# Mutating a minibinder against a Streptomyces Mrr domain protein

The target is a type IV restriction endonuclease Mrr domain-containing protein from Streptomyces, and the sequence used here may represent just one domain of it.

Target sequence: MVDRVSEDALRQIRELADLAAATLKSHGFSLAADEFGGFIVEIDAGDDEAGGVYIKWKSPTAVSSKVTELIRSQELKSPFLAQAAQYSSSMQKALANSLKLSGFLVDLEDDMRPFGVRVISQE

Starting binder, 70 residues: SREARELMERLVRLGRAEGSPEAQTLLNAANVVNQLAGPPANPADEDPEKTRIFIELGEKILAAFEELIQ

The site combines a helical surface, including target I71 and R72, with a loop bearing target P114 and F115. All structures and effects on binding are model predictions, untested by experiment. Each step mutates the incumbent, the best design so far.

## Step 1: K60I

Problem: Binder K60, in helix 3, lies against target I71 and R72. What happens when isoleucine replaces it?

Solution: Predicted binding is essentially unchanged, and the starting design remains the incumbent. I60 keeps target I71 but loses R72, so a purely nonpolar side chain seems to offer no advantage.

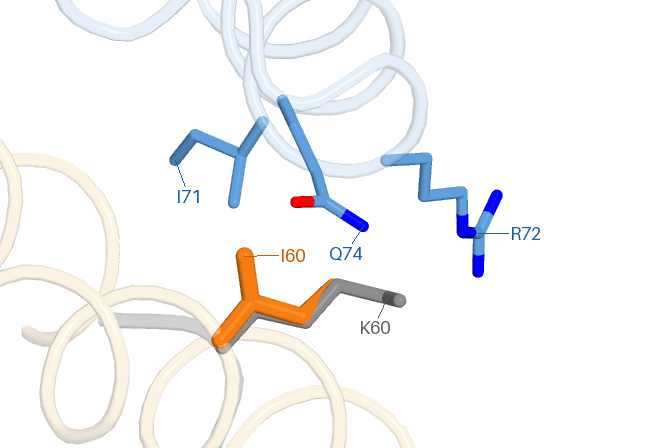
K60I beside target I71, R72 and Q74, with the old side chain gray, the new one orange and target residues blue. Throughout, dashed lines are the polar contacts of just the one model drawn; the discussion ignores those that don't recur across predictions.

## Step 2: N34I and K60W

Problem: Binder N34, in helix 2, touches target F115, while K60 meets target I71 and R72. How do two hydrophobic replacements fare?

Solution: The pair is predicted to diminish binding and is dropped. I34 moves to target P114 and W60 to target Q74 and L76, while binder M8 and V12 lose target F115. The lost nonpolar contacts may matter, but neither mutation can be singled out.

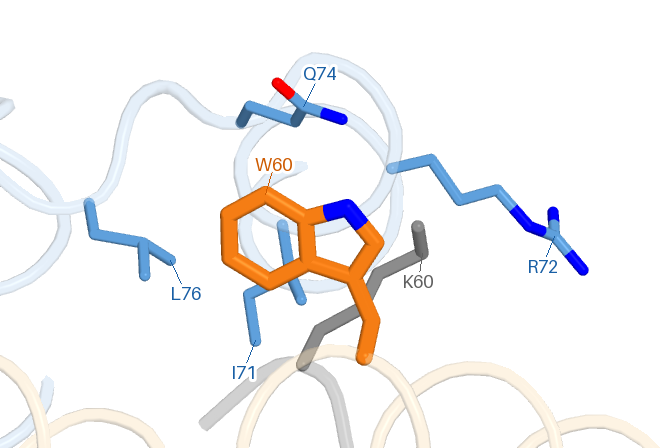
K60W among target I71, R72, Q74 and L76.

## Step 3: V33F and L57F

Problem: Binder V33, in helix 2, grazes target I71, and L57, in helix 3, rests against target T68, I71 and R72. What does phenylalanine do at both positions?

Solution: It is predicted to diminish binding sharply, so the incumbent stays. Both rings touch target I71, but F57 loses target T68 and the binder shifts. Two aromatic rings may crowd this patch.

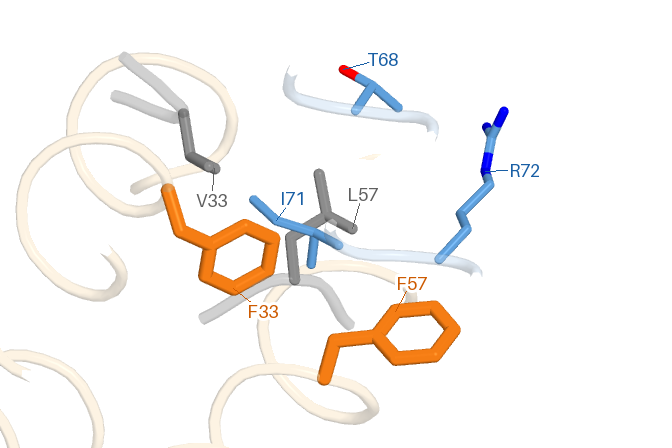
L57F and V33F facing target T68, I71 and R72.

## Step 4: N28D and A37P

Problem: In helix 2, binder N28 touches target A85, while A37 has no consistent partner. What follows from introducing an acid and a proline?

Solution: These mutations are predicted to diminish binding and are discarded. D28 still meets target A85, but the binder moves and its L27 loses target F115. Proline may disturb the helix, or the new charge may be poorly accommodated.

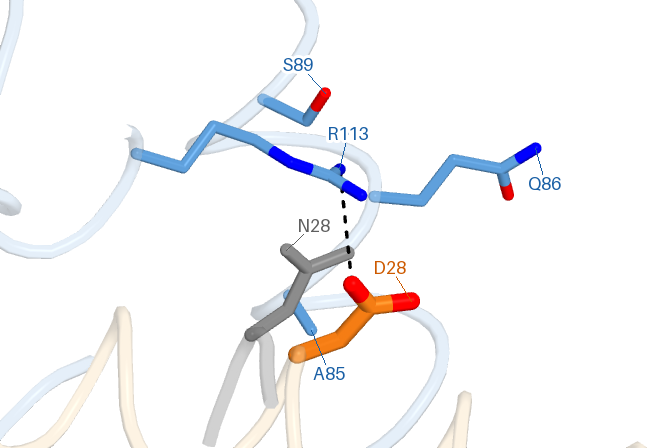
N28D near target A85, Q86, S89 and R113.

## Step 5: V33F and L57V

Problem: Binder V33 skims target I71, and L57 spans target T68, I71 and R72. What if the first grows while the second shrinks?

Solution: Predicted binding is greatly diminished, and neither mutation is kept. In the altered pose, F33 has no stable target contact, and V57 retains target I71 and R72 but misses T68. Volume apparently cannot be traded this way between the two positions.

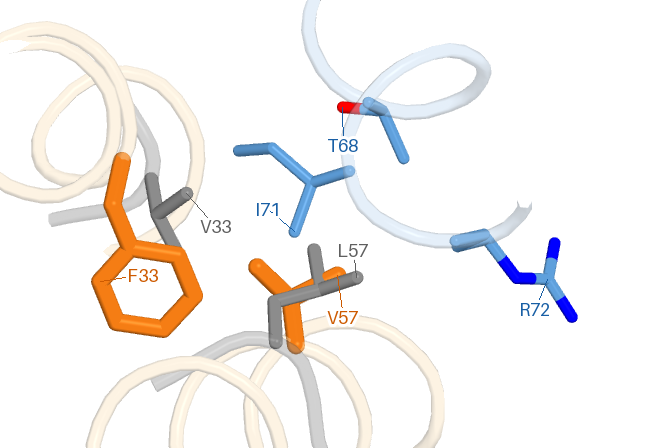
L57V and V33F beside target T68, I71 and R72.

## Step 6: N31A and Q35A

Problem: In helix 2, binder N31 touches target F115. Binder Q35 leans on target W57 and hydrogen-bonds to the W57 and S59 backbone, as well as to target S59 and S88. What happens when both become alanine?

Solution: The change is predicted to boost binding, making this the incumbent. A31 meets target P114 and F115, while A35 only brushes target K56 and F115. The binder resettles, bringing its M8 and E9 against target M112. Smaller side chains may allow a fit that outweighs the lost hydrogen bonds, though their separate contributions are unknown.

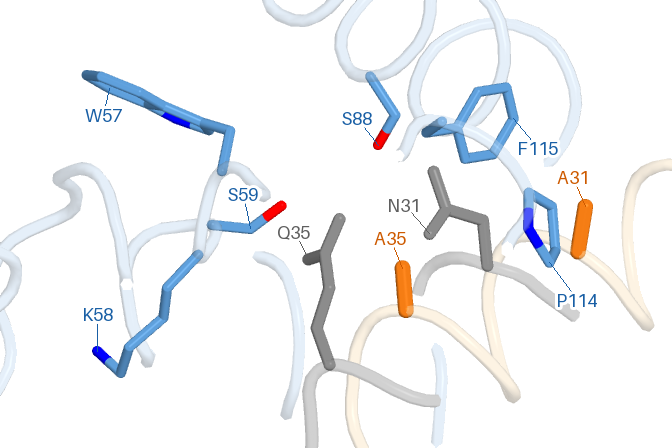
Q35A and N31A with target W57, S59, S88, P114 and F115.

## Step 7: L57A

Problem: Binder L57 now sits against target T68 and I71. How does alanine compare?

Solution: L57A is predicted to diminish binding severely, so leucine stays. A57 reaches only target I71, which binder K60 and I61 both lose. Leucine probably fills space that helps seat helix 3.

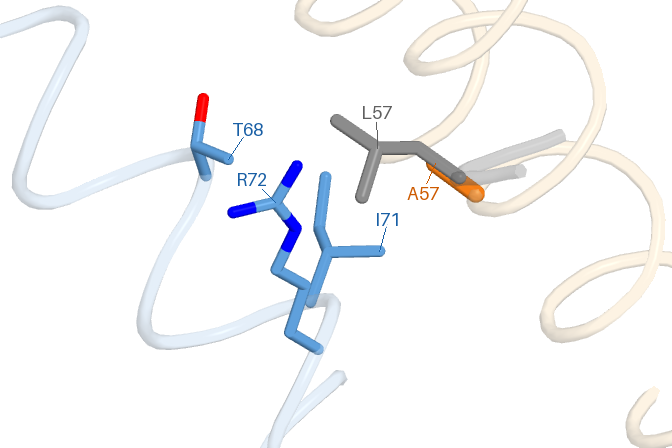
L57A opposite target T68, I71 and R72.

## Step 8: R5F

Problem: Binder R5, in helix 1, makes glancing contact with target M112. What does an aromatic ring do here?

Solution: Modelled binding stays about level, and R5 is retained. Although the pose changes, F5 finds no lasting partner, suggesting a peripheral position.

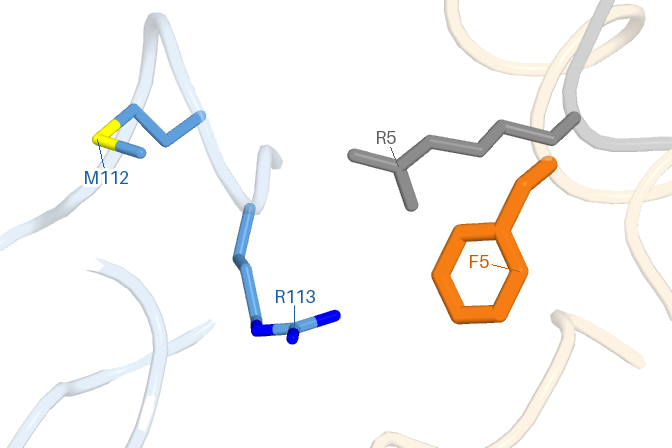
R5F near target M112 and R113.

## Step 9: V33F

Problem: In the incumbent, binder V33 rests on target I71. What is the effect of V33F alone?

Solution: This mutation is predicted to diminish binding steeply and is rejected. F33 still touches target I71, but binder K60 loses that contact. The ring probably crowds the helical interface, and it could account for much of the loss in steps 3 and 5.

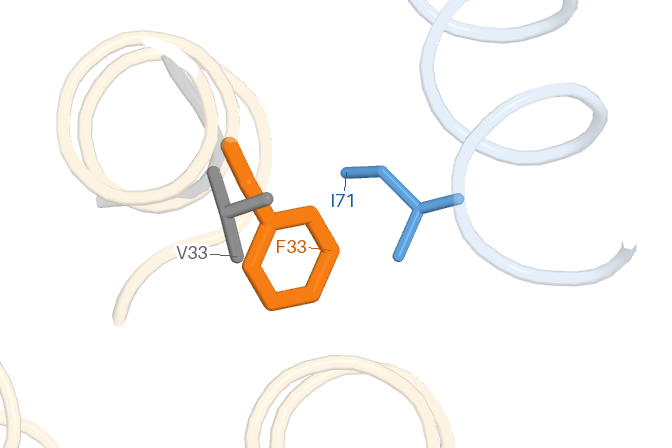
V33F next to target I71.

## Step 10: A31W

Problem: Binder A31 adjoins target P114 and F115. How does tryptophan fare beside these two rings?

Solution: Tryptophan is predicted to diminish binding, so alanine remains. W31 touches the same two residues, while binder M8 loses target P114. The extra bulk seems to disturb neighboring contacts without gaining a partner.

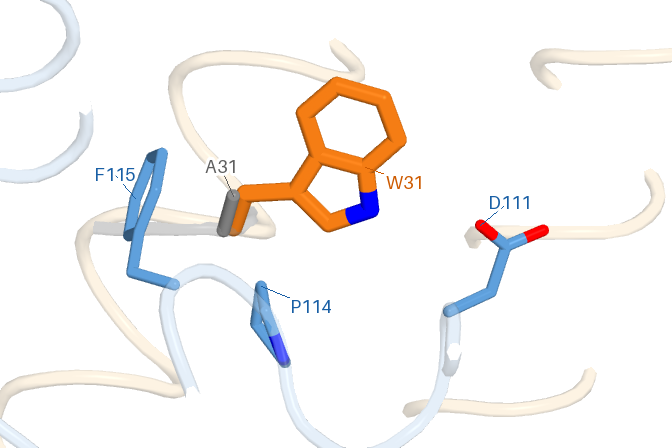
A31W alongside target D111, P114 and F115.

## Step 11: M8Y

Problem: Binder M8, in helix 1, contacts target M112 and P114. What comes of exchanging it for tyrosine?

Solution: M8Y is predicted to boost binding and joins the incumbent. Y8 keeps both partners, and binder V12 loses target D111, so the contacts alone do not explain the gain. A flat, less flexible side chain may fit the methionine and proline surface better.

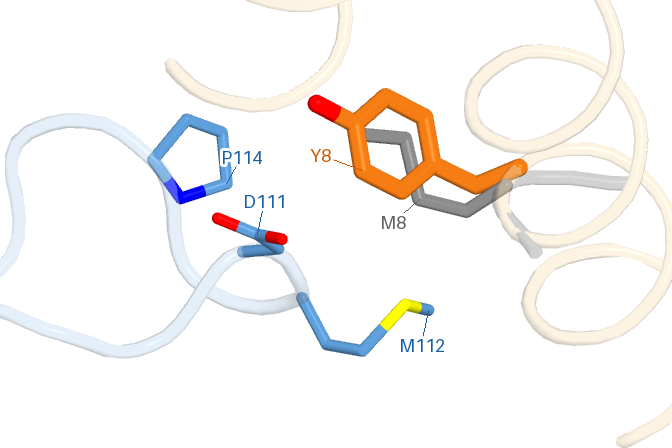
M8Y beside target D111, M112 and P114.

## Step 12: N34W and E56W

Problem: Binder N34 touches target P114, and E56, in helix 3, lies against target R72 in a salt bridge. What if both become tryptophan?

Solution: Together they are predicted to diminish binding greatly, and both are dropped. W34 contacts target M112 and P114 and hydrogen-bonds to the M112 backbone. W56 still touches target R72, but the salt bridge is gone, and binder L57 loses target T68. The losses along helix 3 may outweigh the new bond, although neither mutation is tested alone.

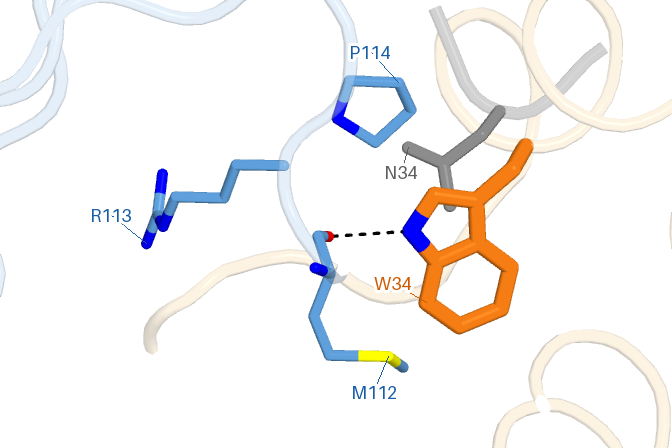
N34W with target M112, R113 and P114.

## Step 13: Q24R

Problem: Binder Q24, in helix 2, has no persistent contact with the target. Does a positive charge make a difference?

Solution: Predicted binding hardly moves, and the incumbent stands. R24 also lacks a steady partner, so its charge probably faces solvent.

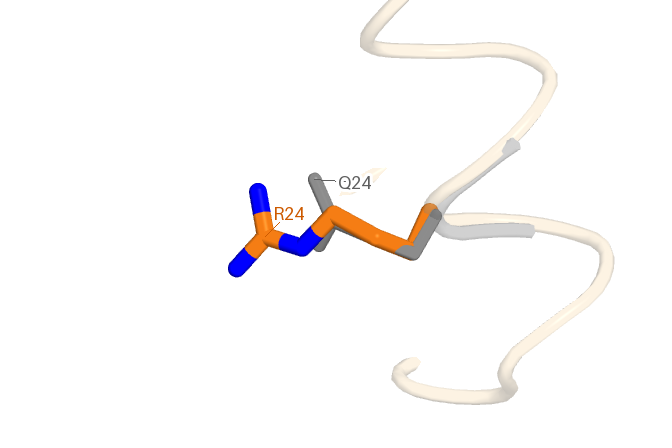
Q24R, with no target residue near enough to draw.

## Step 14: N28H

Problem: Binder N28 now only brushes target A85. How does histidine behave in its place?

Solution: Histidine is predicted to boost binding and is carried forward. H28 nestles among target A84, A85, S88 and F115, hydrogen-bonding to S88. As the pose adjusts, binder T25 gains target L81 and A82, and Y8 loses target P114. Binder R16 trades its salt bridge with target D111 for a hydrogen bond to the D110 backbone. A ring with polar atoms likely suits this spot by linking the target's helix and loop while satisfying the serine.

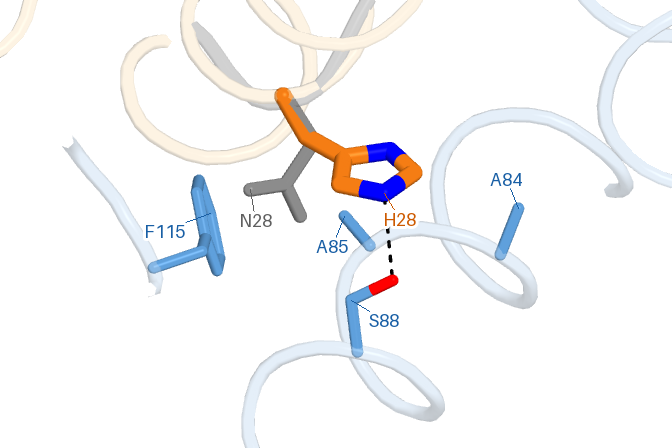
N28H among target A84, A85, S88 and F115, with the old binder overlaid on the new pose.

## Step 15: T25A

Problem: Binder T25, in helix 2, lies against target L81 and A82. What does trimming it to alanine do?

Solution: The model finds binding much the same, so T25 stays. A25 keeps both partners, suggesting that the threonine hydroxyl contributes little.

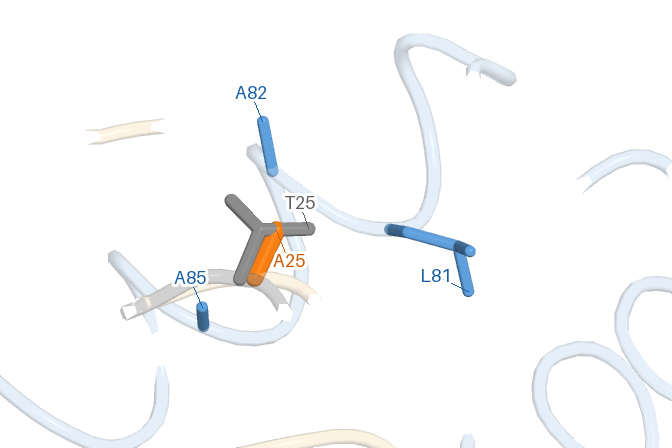
T25A near target L81, A82 and A85.

## Step 16: T25W and L57Q

Problem: Binder T25 meets target L81 and A82, while L57 covers target T68, I71 and R72. What results from enlarging the first and making the second polar?

Solution: The combination is predicted to diminish binding drastically and is set aside. The model cannot place this binder reliably, so no contacts can explain the result. Crowding at position 25 and a buried amide at position 57 are both plausible causes.

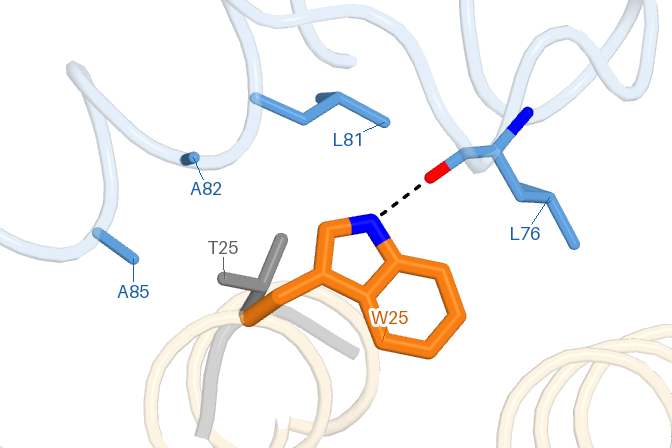
T25W with target L76, L81, A82 and A85.

## Step 17: L26V

Problem: Binder L26, in helix 2, touches target L76. How does the shorter valine compare?

Solution: L26V is predicted to diminish binding sharply, and leucine is retained. V26 no longer holds target L76, and the salt bridge from binder E67 to target K77 disappears. Valine probably lacks the reach, and its branching near the backbone is also less suited to a helix.

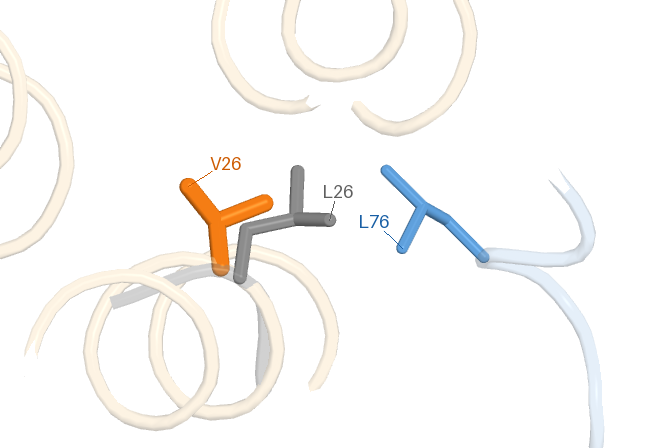
L26V beside target L76.

## The resulting design

The best design carries M8Y, N28H, N31A and Q35A. Together they are predicted to boost binding greatly over the start, and the interface is modelled with confidence.

Final sequence: SREARELYERLVRLGRAEGSPEAQTLLHAAAVVNALAGPPANPADEDPEKTRIFIELGEKILAAFEELIQ

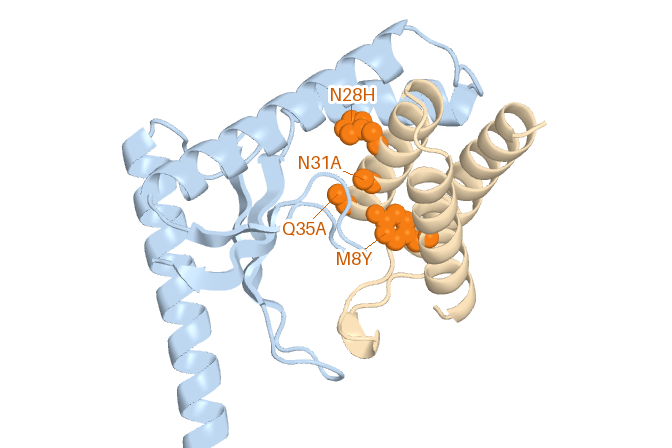
The final complex, with the target pale blue, the binder pale orange and side chains that differ from the start as orange spheres.

## What does this target want from a binder?

On the helical surface, the predictions favor aliphatic side chains of closely matched size: binder L57 against target T68, I71 and R72, and binder L26 against target L76. At binder position 33, they prefer valine to phenylalanine. Salt bridges from binder E56 and E67 to target R72 and K77, respectively, border this patch, though neither is tested in isolation.

Toward the target's loop, they favor tyrosine at binder position 8, beside target M112, and histidine at position 28, where it reaches target F115 and hydrogen-bonds to S88. Alanines at binder positions 31 and 35 are favored as a pair, while binder V12 and L27 supply further nonpolar contact with the loop.

The mutations tried alone at binder positions 5, 24, 25 and 60 make little predicted difference. The predictions argue against shortening L26 or L57 and against large rings at positions 31 or 33, where more hydrophobic bulk gives weaker modelled binding.